# Reading a Nanobody Interface: a Binder for a Bacterial GYD Domain Protein

## The target and its helical site

The target is a GYD domain-containing protein from bacteria, and the sequence used here may be only one domain of it.

Target sequence: MAHYLVQASYTSGSWATQIKDPQNRIEQVGKMFAAKGIKFLCGFYSFGKYDICFIAEGPDNPTMASALIAAGAGGALSKMHTTVLMTPEEGLEAIKAAGSVEYRPPGS

The binder is a nanobody, a single antibody domain that reaches its target mainly through three loops, CDR1, CDR2 and CDR3. Residues are numbered sequentially along the chain shown, not by an antibody scheme.

Starting binder sequence: QVQLVESGGGLVQAGGSLRLSCAASGSTASIFDEGWYRQAPGKERELVAAIDLSTGRTYYADSVKGRFTISRDNAKNTVYLQMNSLKPEDTAVYYCAALDFMTARIYWGQGTQVTVSS

Structure prediction before any mutation:
């Protein structure tokens, strides 16, 4: 399973629509992404550089990308940034493996 | 606007089978997926199975894999859920849903009761 931090912002038109029809759209997106095999771990409004953020777990990168492309194709989002995450266990594994990597400075 | 009409629910003994149907009508231009969700008393509505309308790809919750099959008849705009080897834990109200990723909106049917007796 892979983990992702997704940050996104809505267009002004999307916000105008949301004001007229307020809903917990983060919760709804969570149910929609479940249909793609993606589990929302948490979701928040951020109202800064991005308007929303969530952390999700999915089976692989193509599955997550497909869900994000579908969401973006709807035209409600003005920007989106996705960061692939590692668990602390994965990070520790990488740190341990780095100790066995031999590095020789160039210009010997 | 999308309207969804479920049918096929009922009472069945454990180990039995049911087939749910969901007929869709109205505008579906922005609908990418259809699926079945269920809600047991005191629990949140959860995904059971989903189908991508353009590719035919399917997804199943772990609790129903190998027992339930989602399928679609494009000519009839109807999505089916074949439920085999039913268990008492499958007892719930089953809702058909159409997923509009463009507006992040879910269109729900009215629900059909499925009761599995031991």
């Amino acid at each position: 399973m892979a983990h992702y931090l997704v940050q996104a912002s809505y267009t002004s038109g999307s916000w105008a629509t949301q004001i007229k029809d307020p809903q917990n759209r983060i919760e709804q997106v969570g149910k929609m992404f479940a249909a793609k095999g993606i589990k929302f771990l948490c979701g928040f409004y951020s109202f800064g550089k991005y308007d929303i953020c969530f952390i999700a777990e999915g089976p692989d990168n193509p599955t997550m990308a497909s869900a994000l492309i579908a969401a973006g194709a709807g035209g409600a989002l003005s920007k989106m940034h996705t960061t692939v995450l590692m668990t602390p266990e994965e990070g520790l594994e990488a740190i341990k493996a780095a100790g066995s990597v031999e590095y020789r400075p160039p210009g010997s | 606007q999308v309207q969804l009409v479920e049918s096929g629910g009922g009472l069945v003994q454990a180990g039995g089978s049911l087939r749910l149907s969901c007929a869709a009508s109205g505008s579906t231009a922005s609908i990418f997926d259809e699926g079945w969700y269920r809600q047991a008393p005191g629990k949140e509505r959860e995904l059971v199975a989903a189908i991508d309308l353009s590719t035919g790809r399917t997804y199943y919750a772990d609790s129903v894999k190998g027992r339930f099959t989602i399928s679609r008849d494009n000519a009839k705009n109807t999505v089916y859920l074949q439920m085999n080897s039913l268990k008492p834990e499958d007892t719930a109200v089953y809702y058909c849903a159409a997923l509009d990723f463009m507006t992040a909106r879910i269109y729900w049917g009215q629900g059909t009761q499925v009761t599995v007796s031991s």

All structures, and the direction of every binding change, come from computation; none has been checked by measurement.

The starting nanobody sits mostly on target helices. The target offers small residues (Ala34, Ala35, Ala70, Gly74), the greasy Met32, and the positive charges of Lys31 and Lys36. In the model, binder Asp33 and Asp52 both form salt bridges with target Lys36. Binder Leu99, Phe101 and Ile106 cover target Met32, while binder Leu47, Ala50 and Tyr59 lie against target Ala35. Each mutant below is compared with the reference, the best design so far.

## CDR3's far end, CDR2 and the acid of CDR1

The first mutant carries R105K, near the end of CDR3. Predicted affinity is essentially unchanged, and the reference stays. Binder Arg105 only grazes target Asp21, Gln23, Gln28 and Met32; Lys105 grazes Met32 alone. Both side chains are positively charged, which may be why so little changes.

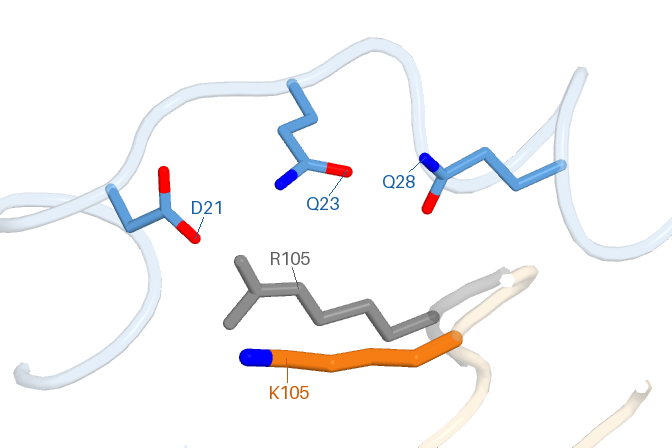
R105K in close-up, with the old side chain gray, the new one orange and target Asp21, Gln23 and Gln28 blue. Throughout, dashed lines are the polar contacts of just the one model drawn; only those that persist from model to model count as bonds in the text.

The next mutant joins two CDR2 swaps, A50V/Y59N. Its predicted affinity is lower, so neither is kept. In the reference, binder Ala50 touches target Ala35, and Tyr59 covers Ala35 and Gly37. The model cannot place the mutant reliably, so its new contacts are unknown. Asn59 is smaller and lacks the aromatic ring, a possible loss, but the pair does not show which swap matters.

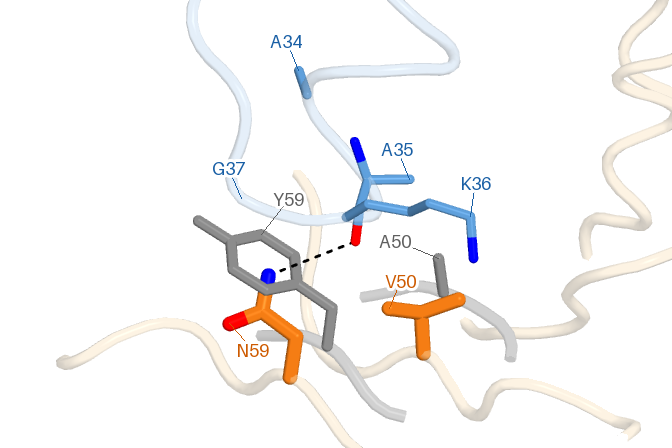
A50V/Y59N in close-up, with target Ala34, Ala35, Lys36 and Gly37.

D33Y changes the acid in CDR1. Computed binding goes down by a large margin, and Asp33 is retained. Asp33 pairs its negative charge with the positive charge of target Lys36. Tyrosine cannot supply that charge, which probably contributes to the drop, although the mutant has no dependable pose to inspect.

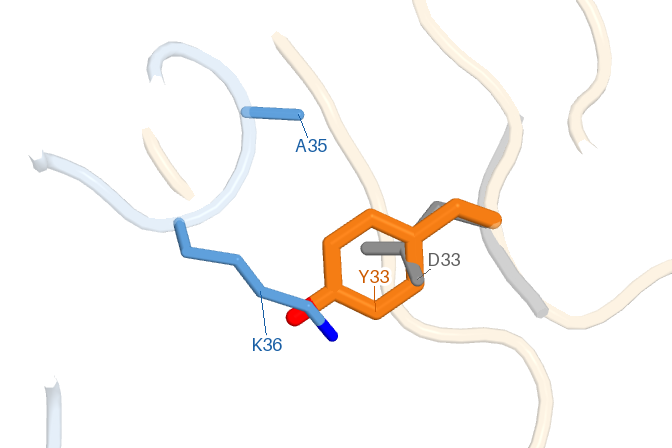
D33Y laid onto the earlier design's pose, with target Ala35 and Lys36.

## The aromatic and its neighbor in CDR3

F101L trims an aromatic in the middle of CDR3. The mutant is expected to be a much weaker binder, and the reference is unchanged. Binder Phe101 lies across target Met32, Phe33, Lys36 and Ala70. Leucine is also hydrophobic but smaller and not aromatic, so it likely covers less of this surface. The prediction offers no reliable view of the replacement.

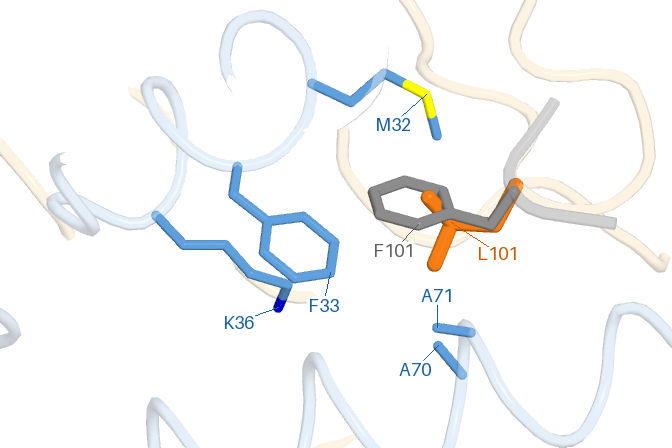
F101L in close-up, with target Met32, Phe33, Lys36, Ala70 and Ala71.

F101L/M102R repeats that swap and adds one beside it. Predicted affinity is again far lower, and both swaps are dropped. Binder Met102 rests on target Gly74 in the reference, while the mutant's contacts cannot be read with confidence. Since F101L alone already brings a large drop, this pair says little about Arg102 itself.

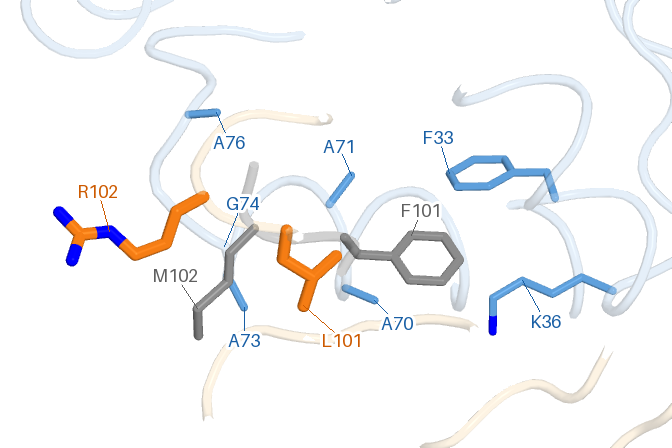
F101L/M102R in close-up, with target Phe33, Lys36, Ala70, Ala71, Ala73, Gly74 and Ala76.

## CDR2 and the end of CDR3 on the helices

Y59H returns to CDR2. Predicted affinity is higher, and His59 is carried forward into a new reference. Before and after, residue 59 covers target Ala35 and Gly37, so the listed contacts do not explain the gain. One tentative reading is that the smaller, more polar ring suits this spot better.

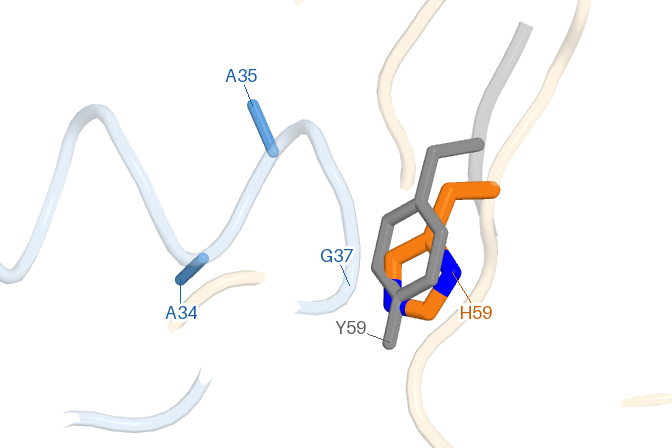
Y59H in close-up, with target Ala34, Ala35 and Gly37.

A104V/I106F enlarges two hydrophobic side chains near the end of CDR3. Computed binding goes up, and both swaps join the reference. Ala104 only grazes target Gln28, Val29 and Met32, whereas Val104 rests firmly on all three. Residue 106 keeps Met32 but gives up its contact with Lys31.

Other contacts move too. Binder Arg57 gains a salt bridge with target Asp60 and a hydrogen bond to Thr63, and His59 reaches Lys36. Binder Tyr37 loses its hydrogen bond to the backbone of Lys31, Leu47 leaves Ala34, and binder Glu44 no longer sits near the like-charged Glu27. Greater hydrophobic cover may help, but the two swaps cannot be given separate credit.

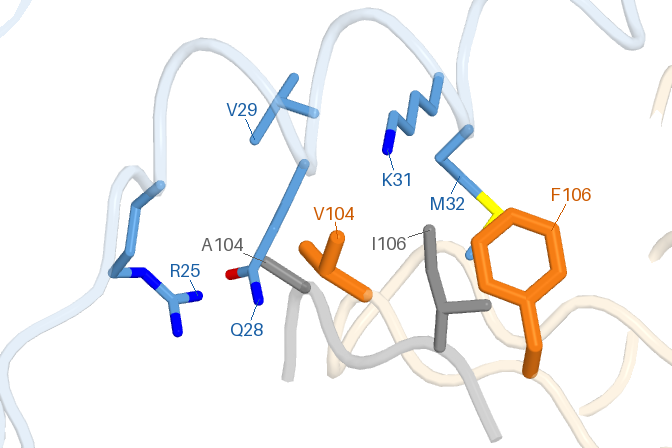
A104V/I106F in close-up, with target Arg25, Gln28, Val29, Lys31 and Met32.

A50Y/V104P pairs a CDR2 swap with one in CDR3. This mutant is predicted to bind far more weakly, and the reference keeps Ala50 and Val104. Those residues touch target Ala35 and the Gln28, Val29 and Met32 group, respectively. Tyrosine is much bulkier than alanine and could crowd its neighbor, but no trustworthy pose shows this, and Pro104 may share the blame.

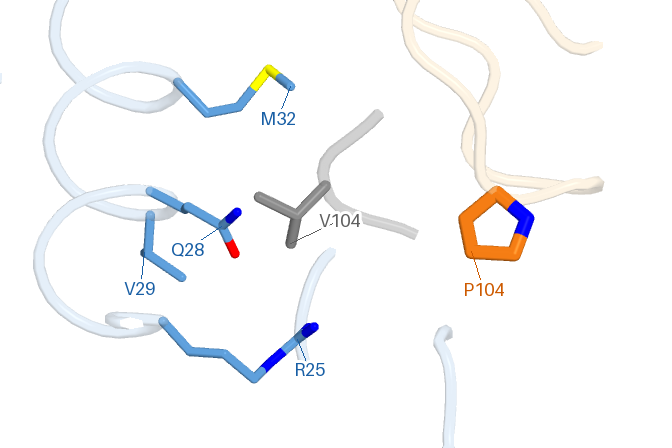
V104P, from the A50Y/V104P mutant, laid onto the earlier design's pose, with target Arg25, Gln28, Val29 and Met32.

## Charged side chains and the alanine surface

R57H replaces the CDR2 arginine. Predicted affinity falls steeply, and Arg57 stays. In the reference it makes a salt bridge with target Asp60 and a hydrogen bond to Thr63. Histidine is shorter and less reliably charged, so it is probably a poorer partner for Asp60. The mutant's own contacts remain unresolved.

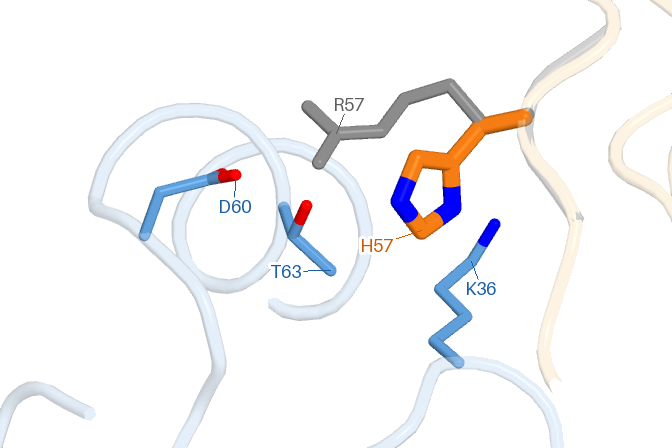
R57H laid onto the earlier design's pose, with target Lys36, Asp60 and Thr63.

R105I/F106L alters two neighbors at the end of CDR3. Computed binding goes down sharply, and neither swap is adopted. Arg105 has only slight contact with target Met32, while Phe106 covers that residue more fully. Leu106 loses the aromatic ring and Ile105 loses a positive charge; either could matter, and without a confident pose the two cannot be separated.

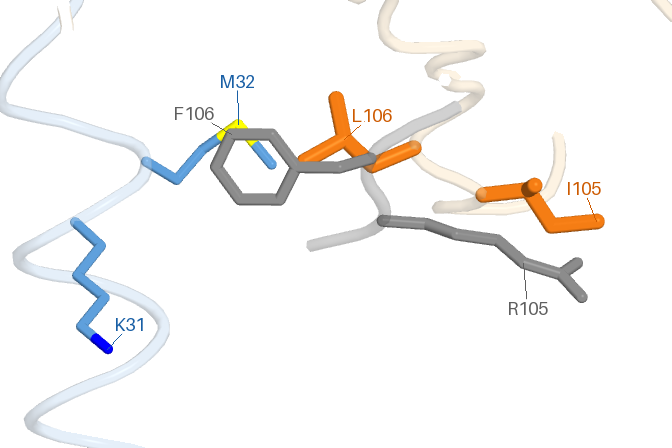
R105I/F106L laid onto the earlier design's pose, with target Lys31 and Met32.

D100I puts a greasy side chain in place of an acid in CDR3. The mutant is expected to be a much weaker binder, so Asp100 remains. Its only listed contact is a slight one with target Met32, too little to explain so large a change. The acid may matter more to the loop than to the target, but the model gives no reliable pose to test that idea.

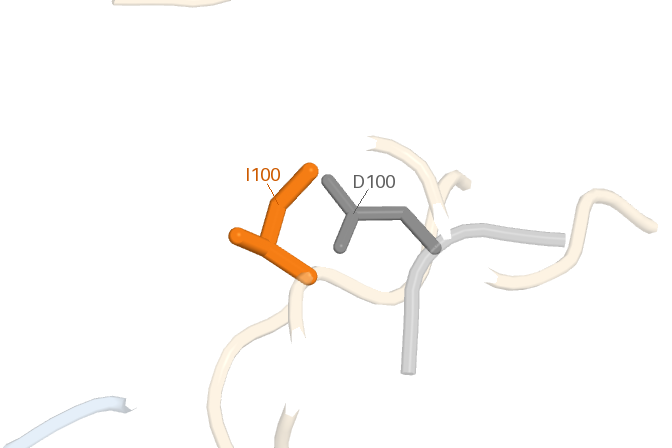
D100I in close-up, where no target residue is close enough to be drawn.

A50V now appears by itself in CDR2. Predicted affinity is lower, and alanine is retained. Both Ala50 and Val50 touch target Ala35, so no contact is lost from the list. Valine's extra bulk may fit less comfortably against this surface.

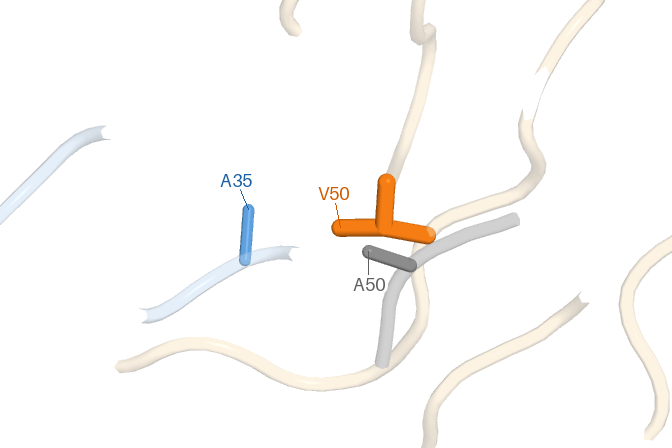
A50V in close-up, with target Ala35.

## Aromatics and acids across the loops

L99F places an aromatic early in CDR3. Predicted affinity is much higher, and Phe99 enters the reference. Leu99 touches target Met32; Phe99 covers both Met32 and Gln28, and its larger surface plausibly helps.

The whole pose also shifts, so the gain cannot be assigned to that contact alone. Binder Phe32 gains Ala73, Asp52 gains a hydrogen bond to Ser66, and Phe101 gains Ala70 while leaving Phe33 and Lys36. Arg57 loses its salt bridge with Asp60 but still bonds to Thr63.

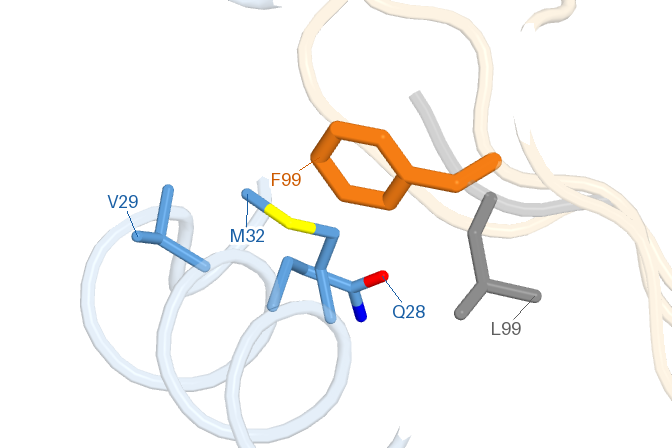
L99F, with the old binder laid onto the new pose, and target Gln28, Val29 and Met32.

F32E/D52Y changes CDR1 and CDR2 together. Computed binding drops greatly, and both original residues stay. Binder Phe32 covers target Ala70 and Ala73, while Asp52 has a salt bridge with Lys36 and a hydrogen bond to Ser66. The mutant puts a charge where a greasy ring was and removes a charge that faced Lys36. Both changes look unfavorable, but their shares are unknown and the new pose is uncertain.

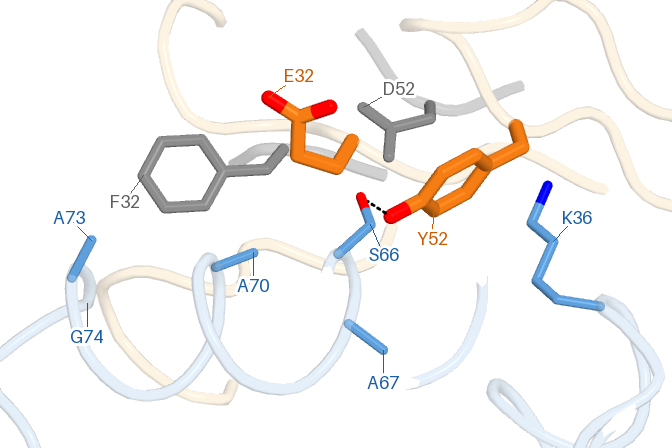
F32E/D52Y in close-up, with target Lys36, Ser66, Ala67, Ala70, Ala73 and Gly74.

F99Y/V104T adds a hydroxyl group at one CDR3 position and exchanges a greasy side chain for a polar one at another. Predicted affinity is lower, and the reference holds. Tyr99 still covers target Gln28 and Met32, and Thr104 swaps Val104's packing against Arg25 for a hydrogen bond to it. Meanwhile binder Asp52 loses both its salt bridge with Lys36 and its hydrogen bond to Ser66, which may account for the decline. The swaps are not separated here.

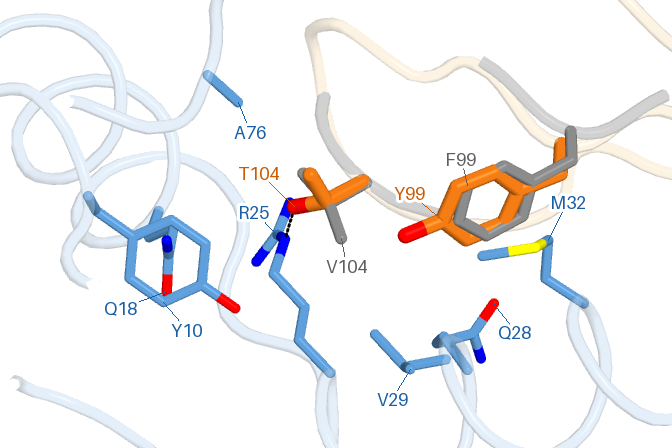
F99Y/V104T in close-up, with target Tyr10, Gln18, Arg25, Gln28, Val29, Met32 and Ala76.

## The loop edges

D33S/R57A shortens one side chain in CDR1 and another in CDR2. The mutant is predicted to be a far weaker binder, and both parent residues remain. Asp33 holds its salt bridge with target Lys36, and Arg57 contacts Thr63, including through a hydrogen bond. Neither serine nor alanine carries a charge, so losing the Lys36 pairing is a likely part of the cost. The final arrangement is not predicted confidently.

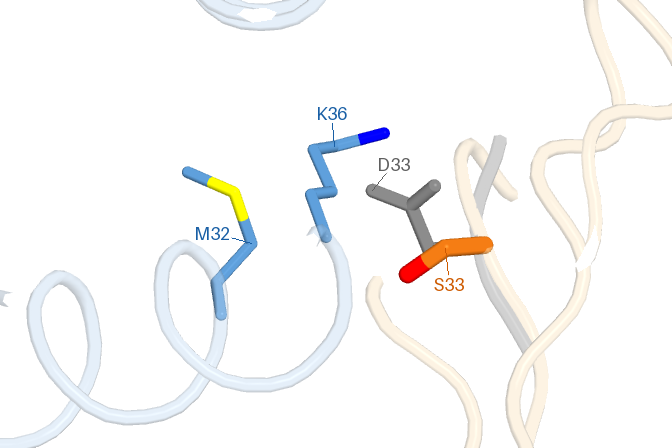
D33S, from the D33S/R57A mutant, laid onto the earlier design's pose, with target Met32 and Lys36.

V104A tests the smaller side chain at the end of CDR3. Computed binding goes down, and Val104 is kept. Alanine still touches target Arg25, and binder Phe106 even gains contact with Gln28. The contact list therefore shows no clear loss; valine's larger hydrophobic surface may simply fill the space better.

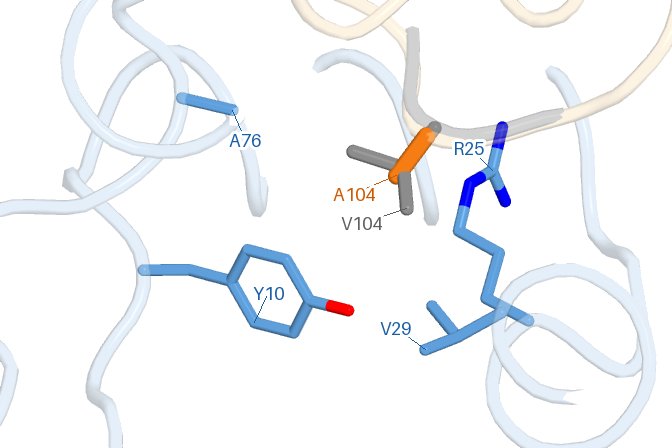
V104A in close-up, with target Tyr10, Arg25, Val29 and Ala76.

M102L exchanges two greasy side chains in CDR3. Predicted affinity hardly moves, and methionine stays in the reference. Met102 touches target Gly75, while Leu102 touches both Gly74 and Gly75. Their similar size and hydrophobic character may explain the near tie.

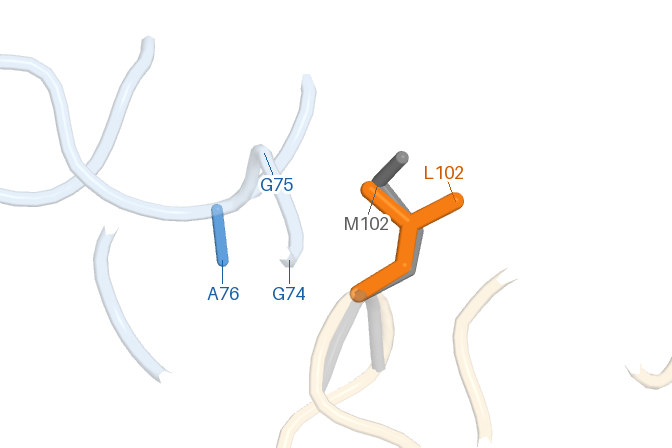
M102L in close-up, with target Gly74, Gly75 and Ala76.

S30Q lengthens a polar side chain in CDR1. Predicted affinity is lower, and Ser30 remains. Serine only brushes target Gly74, whereas glutamine makes fuller contact with it. The added contact does not explain the decline; perhaps holding a longer, flexible side chain there carries a cost.

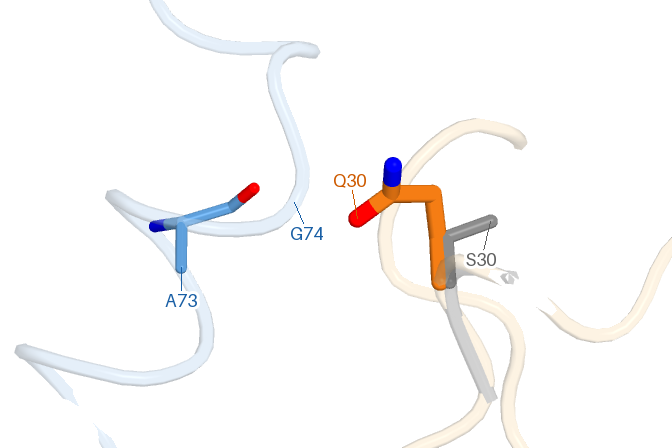
S30Q in close-up, with target Ala73 and Gly74.

## The final design

The best design is the reference that arose with L99F. It carries Y59H, L99F, A104V and I106F, and its predicted affinity is much higher than that of the starting nanobody.

Final binder sequence: QVQLVESGGGLVQAGGSLRLSCAASGSTASIFDEGWYRQAPGKERELVAAIDLSTGRTHYADSVKGRFTISRDNAKNTVYLQMNSLKPEDTAVYYCAAFDFMTVRFYWGQGTQVTVSS

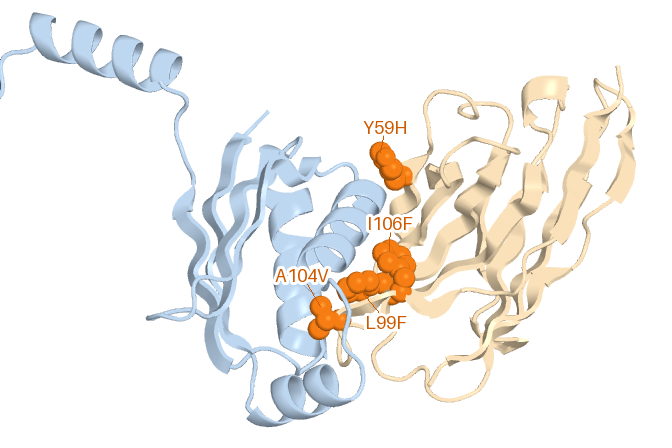
The whole final complex, with the target pale blue, the binder pale orange and the side chains that differ from the start shown as orange spheres.

## What this target wants from a binder

The predictions favor acids facing target Lys36. Asp33 has the firmer support, since D33Y alone brings a large drop; Asp52 makes the same pairing, but was replaced only alongside Phe32. Arg57 also looks important beside Thr63, as R57H alone is strongly disfavored.

Around target Met32, broad greasy side chains are preferred. Phe99 is favored over leucine, and Phe101 over leucine. Phe106 belongs to a favorable pair, so its own share is uncertain. Val104 is favored over alanine, while proline and threonine there were seen only in company. Phe32 covers Ala70 and Ala73, though its value was not isolated.

Against target Ala35, position 50 should stay small: valine alone is disfavored, and tyrosine fared poorly in a pair. His59 is preferred to tyrosine there. Near the glycines, Met102 and leucine look interchangeable, and a longer side chain at position 30 is best avoided.

Position 105 accepts lysine in the starting design, but losing its positive charge remains untested in isolation. Asp100 should be kept even though its contacts do not say why. That is a useful caution: a contact list can suggest a reason, but it does not always contain one.